# Editing a minibinder against bacterial adenylyl-sulfate kinase

The target is bacterial adenylyl-sulfate kinase.

Target sequence: MAHRQQTGFAIWLTGLPASGKSTLAQALHQGLLERGIELQILDSDELRRRLTPNPTYSSEERNWFYDMLTLLAELLTENGINVLIAATASRQAYRQAARARIPRFAEIYVDCPPEVCRRRDPKGLWRRTDRGEITNLPGAGAAYEPPASPEVRVDTARLSVEEAARQSLARLDELGFFTTL

Starting binder sequence: MSDDDDDFFSNFTEESKDELLDQLEPVLSKIFPPPVVEVILPVLRLIASRARRNGDPKTFRRLARRFLGN

Backbone model:
């Protein structure tokens, strides 16, 4: 049976707020482009501004949001377009649902300790949580479930963004992730 | 249309004469609320543009089947 259609791949970058997911996504994008590999970035912060401009942060809203994110990634990869997803998606169930729907899928755990994320706080989410404007921020009052078996783990408290990107690409290469059929 | 805060859609600035999208927009508006349509439609424009450039009729059939029932 010849299932010879090569779908695009999806790489999901998960980690705490302010762990460096978006910055790493840009570095990976550039590194893959240098290899002639094009992709689209799905950044959850960008997507939330469009889909949930007045967020409730309820479980129902988060379930809906990650279903929409996965739909976009699925549409793109089904049609041969590669995707980088930058999204905390605090529950493993969200990321596992995407893995189940996207045949070529890798998870990168952007591992940054909460105290480092809180100090960095480039988007002000930790400060807004401290002021009571946001409740249930992953790592600050709500659970974050790290991946159990990510294809890649990078320590962004210790690595530069360039080093983290290089390490991630090398590991995915070793796994045969970028092999063209 | 090139704006740094639109990296998510950076490749969607290409104008497209894609008749498939003309058929899809009303259907999407029946299925999804307007903010979702505003996000999905650029994605479909990219997919259709690349399929046309590559001469790939399977992409068009997949989109039609998924959203138009063909």

All structures and outcomes here are computed predictions, and none has been confirmed by experiment.

## Candidate 1: P35H

Binder P35, in helix 2, only grazes target R50 and L51. With histidine there, predicted affinity rises over the starting design. H35 hydrogen-bonds to the backbone of target L51 and rests against L51 and P53, while binder I40 gains contact with target M68. The likely advantage is a longer side chain with a donor that proline lacks. This candidate becomes the parent sequence, the best design so far and the base for further edits.

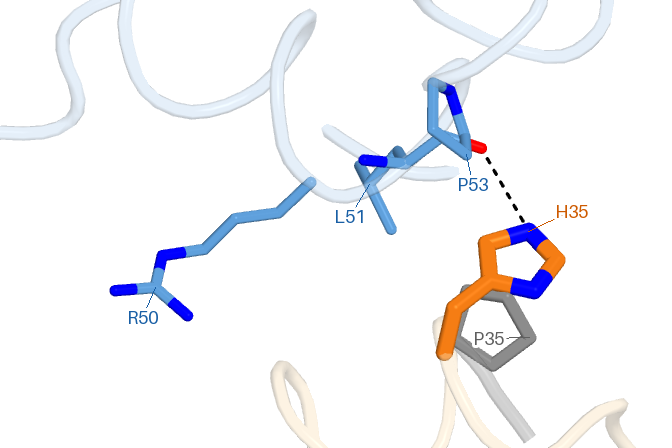
P35H beside target R50, L51 and P53, with the old side chain gray, the new one orange and target residues blue. In every panel, a dashed line is a polar contact in that particular model; the text follows the consensus of the predictions, so the two can differ.

## Candidate 2: L46I/T59S

Binder L46 in helix 2 lies against target Q40 and I81, and T59 in helix 3 against target N79. The pair is disfavored by the calculation and dropped. I46 keeps only Q40, S59 hardly reaches N79, and binder R62 loses its hydrogen bond to N79. Either edit could be responsible.

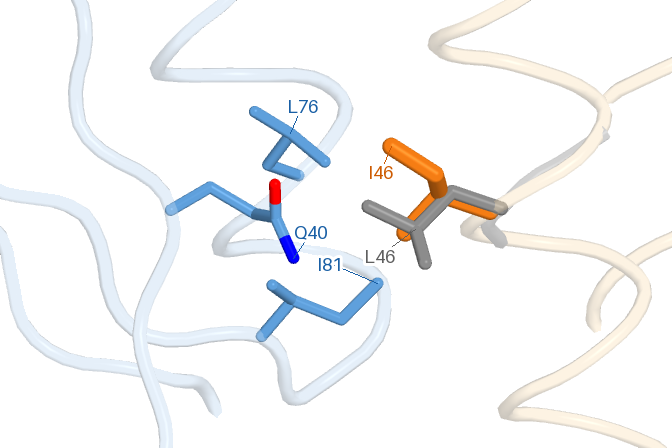
L46I with target Q40, L76 and I81.

## Candidate 3: P42E/R50H

In helix 2, binder P42 has no lasting target contact, while binder R50 touches target G80 and I81 and hydrogen-bonds to the backbone of N79 and G80. The candidate is predicted to bind better and becomes the parent sequence. E42 forms a salt bridge with target R50. H50 keeps the arginine's contacts except the hydrogen bond to G80, and binder L46 slips off target I81. The new charge pair plausibly helps, though neither edit is tested alone.

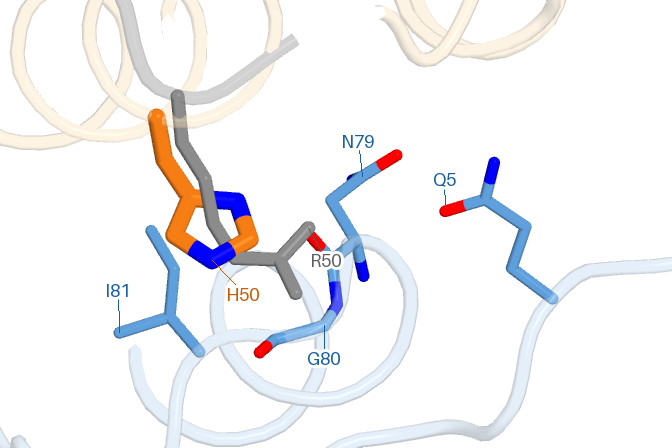
Binder R50H with target Q5, N79, G80 and I81.

## Candidate 4: I40L/L46R

Binder I40 and L46, both in helix 2, contact target M68 and Q40 respectively. Predicted affinity is about unchanged, and the parent sequence stays. L40 still covers M68, while R46 hydrogen-bonds to Q40 and reaches target I81. These added contacts bring no evident net gain.

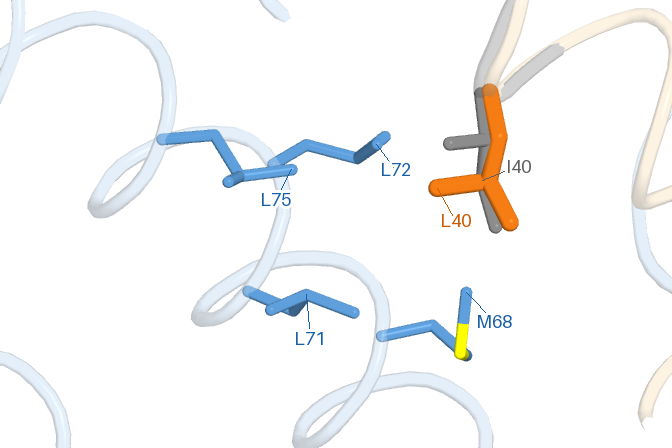
I40L with target M68, L71, L72 and L75.

## Candidate 5: K58N/R62E

In helix 3, binder K58 has no stable partner and R62 hydrogen-bonds to target N79. The edits are predicted to be deleterious together and are discarded. Neither new residue holds a target contact. Losing the N79 bond is a likely cost, and glutamate may also be unwelcome near target E78.

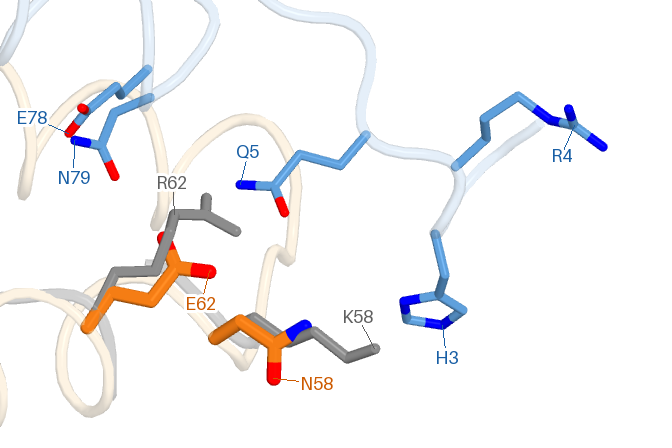
R62E and K58N with target residues including Q5, E78 and N79.

## Candidate 6: F67Y

Binder F67 in helix 3 rests on target L75. Predicted affinity falls with tyrosine, so phenylalanine stays. Y67 still meets L75, and binder T59 gains contact with target N79, but R62 loses its hydrogen bond there. The added hydroxyl may suit this nonpolar patch poorly and nudge the helix.

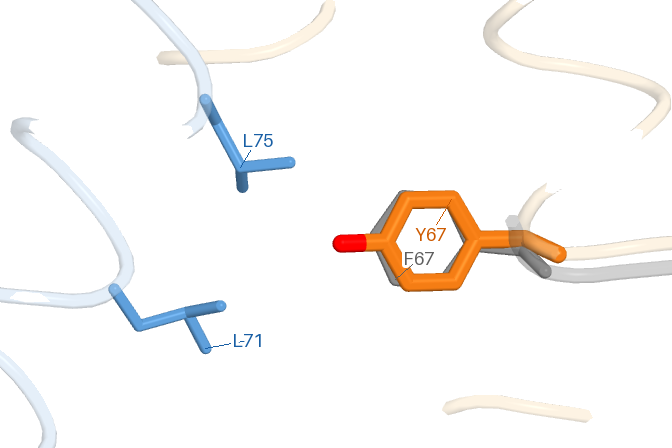
F67Y with target L71 and L75.

## Candidate 7: L46F/D56L

Binder L46 touches target Q40, and the binder's loop residue D56 touches target Q5. This candidate is predicted to bind worse and is set aside. F46 spans target Q40, L76 and I81, L56 grazes N79, and the binder shifts. Helix 3 gains contacts with target L75, E78 and N79, but binder H50 leaves G80 and I81, and R62 loses its N79 bond. The new contacts apparently do not repay those displaced.

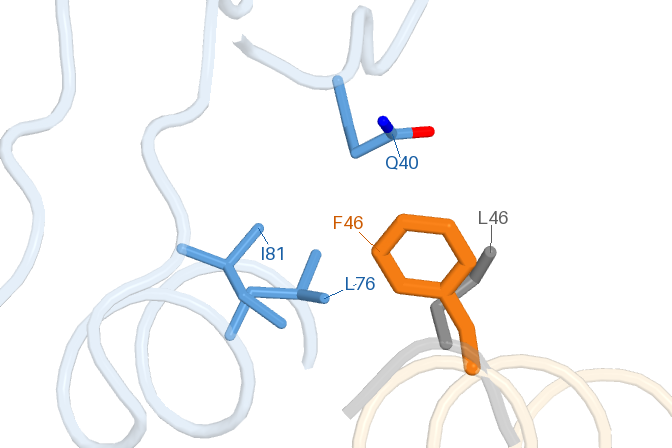
L46F with target Q40, L76 and I81.

## Candidate 8: F8D/P26E/L46I

Binder F8, in a loop, and P26, in helix 1, have no persistent target contacts, while L46 touches target Q40. The calculation favors this combination, and all three edits enter the parent sequence. D8 and E26 remain unengaged and I46 still meets Q40, so the contacts do not explain the gain. Removing a possibly exposed aromatic ring or a helical proline might help the binder's own fold.

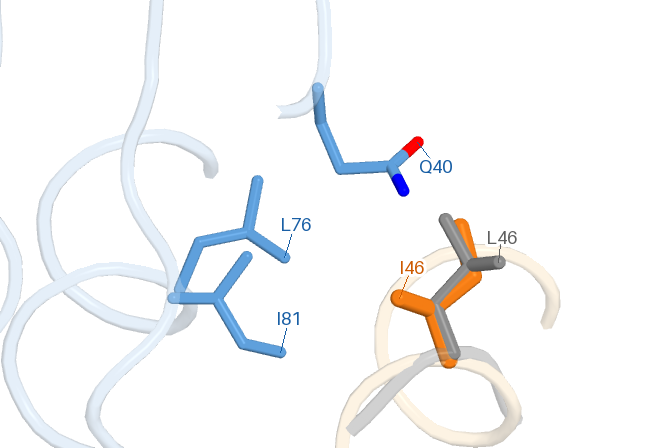
L46I beside target Q40, L76 and I81.

## Candidate 9: F32Y/P33E

In the loop before helix 2, binder F32 leans on target M68 and P33 has no regular partner. The pair is predicted to be neutral and is not kept. Y32 preserves the M68 contact and E33 finds none, consistent with the lack of change.

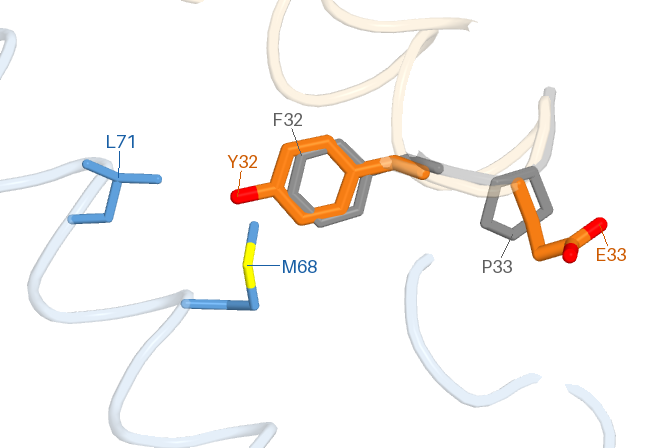
F32Y and P33E with target M68 and L71.

## Candidate 10: T59S

Binder T59 sits against target N79. Serine alone lowers predicted affinity, and threonine is retained. S59 scarcely touches N79, binder R62 loses its bond to that residue, and H50 loses target G80. Binder R66 also moves away from the like charge of target R101, evidently without compensating. Threonine's methyl group may help seat helix 3 in this sequence context.

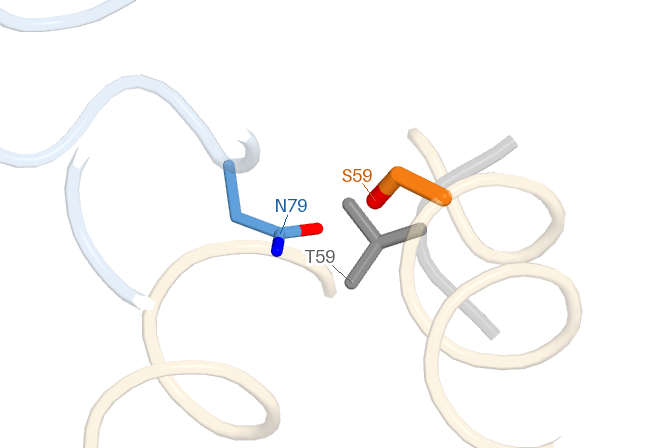
T59S with target N79.

## Candidate 11: F32Y

Binder F32, which contacts target M68, now changes on its own. Predicted affinity holds about level, leaving the parent sequence in place. Y32 makes the same contact, suggesting that the ring does the work and a hydroxyl is tolerated here.

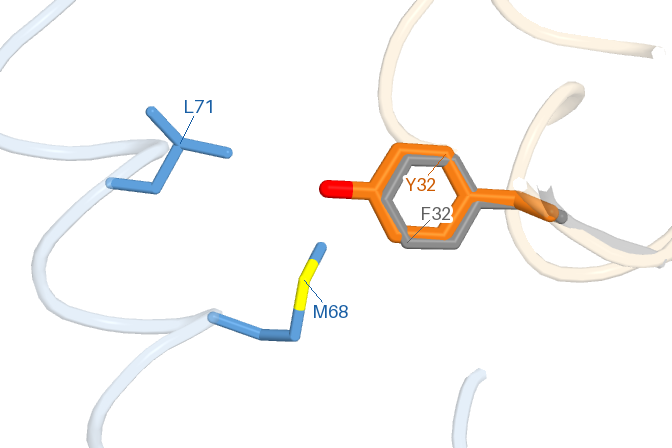
F32Y with target M68 and L71.

## Candidate 12: Q23A/K58E/T59S

Binder Q23 in helix 1 and K58 lack steady partners, while T59 touches target N79. The calculation has no clear preference, and the edits are not adopted. A23 and E58 stay unengaged. This time S59 both touches and hydrogen-bonds to N79, and binder R62 gains a bond to the backbone of target E78. These bonds may offset the missing methyl group.

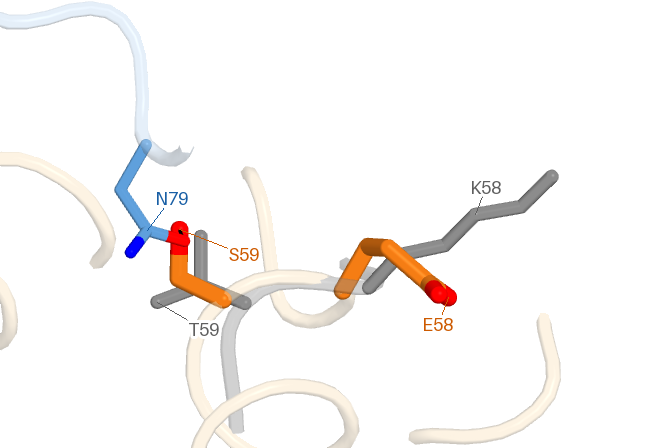
T59S and K58E with target N79.

## Candidate 13: D4N/T59S

Binder D4 lies in a loop without stable target contact, and T59 meets target N79. The candidate is predicted to bind worse, so the parent sequence stands. N4 finds no partner and S59 only brushes N79. Binder R62 loses its N79 bond, F32 loses target M68, and R66 loses its salt bridge to target E74. The loosening around N79 resembles that of T59S alone, pointing to serine as the likely cause.

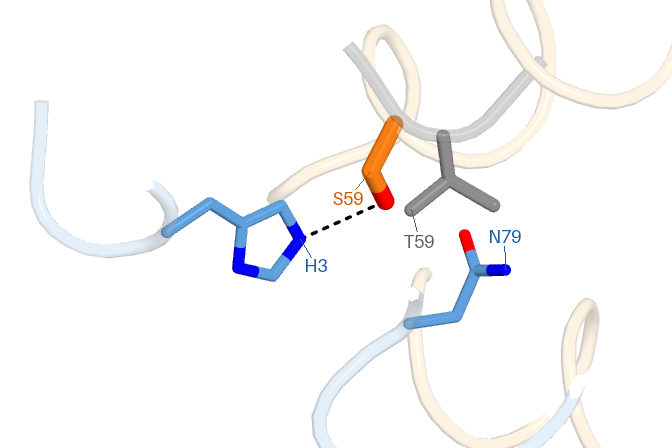
T59S with target H3 and N79.

## Candidate 14: D5Y/A48V/T59S

Neither binder D5, in a loop, nor A48, in helix 2, engages the target consistently, while T59 contacts target N79. The set is predicted to be neutral and is not carried forward. Y5 and V48 add no contacts, but S59 stays against N79 and hydrogen-bonds to it. Binder R62 bonds to the backbone of target E78, and K58 reaches target Q5. Serine again seems tolerable when it bonds to N79, though how the other edits permit this is unclear.

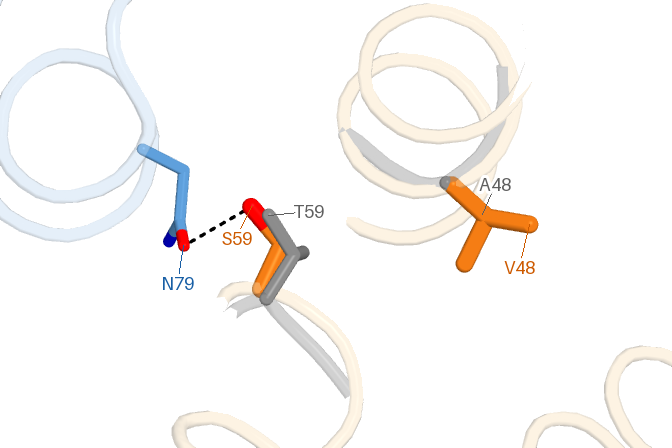
T59S and A48V with target N79.

## Candidate 15: E42I/I47L/R66N

Binder E42 pairs with target R50, and I47 in helix 2 nestles among target L75, L76, N79 and I81. Binder R66 in helix 3 forms salt bridges with target E74 and E78, touches L75 and lies near R101. Predicted affinity falls sharply, and the edits are rejected. The binder cannot be placed reliably, so its new contacts are unknown. Removing salt bridges on both helices while reshaping a central nonpolar side chain probably costs too much, but the effects cannot be separated.

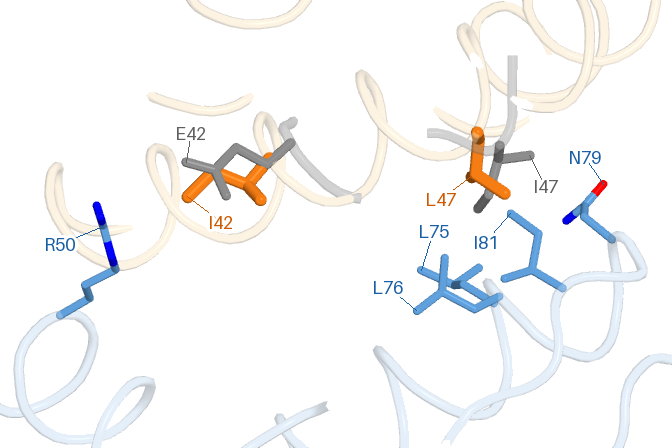
I47L and E42I with target R50, L75, L76, N79 and I81.

## Candidate 16: H35D/E38D/R62F

Binder H35 contacts target L51 and P53 and bonds to the L51 backbone. Binder E38 in helix 2 grazes target R50, and R62 bonds to target N79. The combination is disfavored by the calculation and left behind. D35 only skims target R50 and P53, and D38 remains marginal. F62 lies against target E78 and N79, while binder R66 loses target L75. The loss of hydrogen-bond donors at 35 and 62 is a plausible cause.

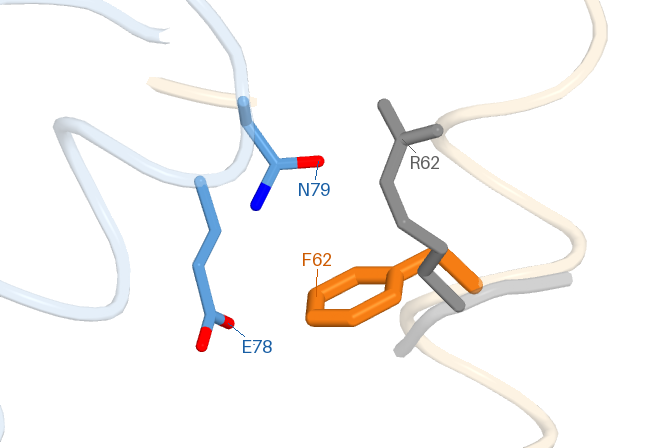
R62F with target E78 and N79.

## The final design: F8D/P26E/P35H/P42E/L46I/R50H

Candidate 8 is the best overall. It is predicted to bind far better than the starting design, with a confidently modelled interface.

Final sequence: MSDDDDDDFSNFTEESKDELLDQLEEVLSKIFPPHVVEVILEVLRIIASHARRNGDPKTFRRLARRFLGN

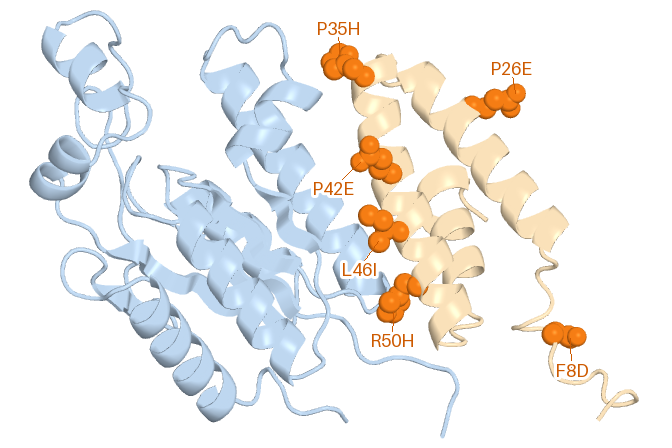
The final complex, with the target pale blue, the binder pale orange and side chains that differ from the start as orange spheres.

## What the predictions favor

The predictions favor a nonpolar face on binder helix 2, where V36, V39, I40, V43 and I47 cover target L51, W64, M68, L72, L75, L76 and I81. Aromatic rings flank it: phenylalanine or tyrosine at binder position 32 against target M68, and phenylalanine at 67 against target L75. A medium aliphatic residue at 46 suits target Q40.

Polar contacts surround this core. The preferred design has histidine at 35 bonding to the target L51 backbone and histidine at 50 against target G80 and I81. Its charges complement the target's, with binder E42 facing target R50, binder R53 facing target E38, and binder R66 facing target E74 and E78. Target N79 appears best served by binder T59 and R62, whose arginine hydrogen bond disappears in most disfavored candidates.

The predictions argue against tyrosine at 67 and against serine at 59, whose candidates are neutral at best. With less certainty, since these edits come in combinations, they also discourage replacing R62 or H35, pairing phenylalanine at 46 with leucine at 56, and especially altering I47 while removing the salt bridges at 42 and 66.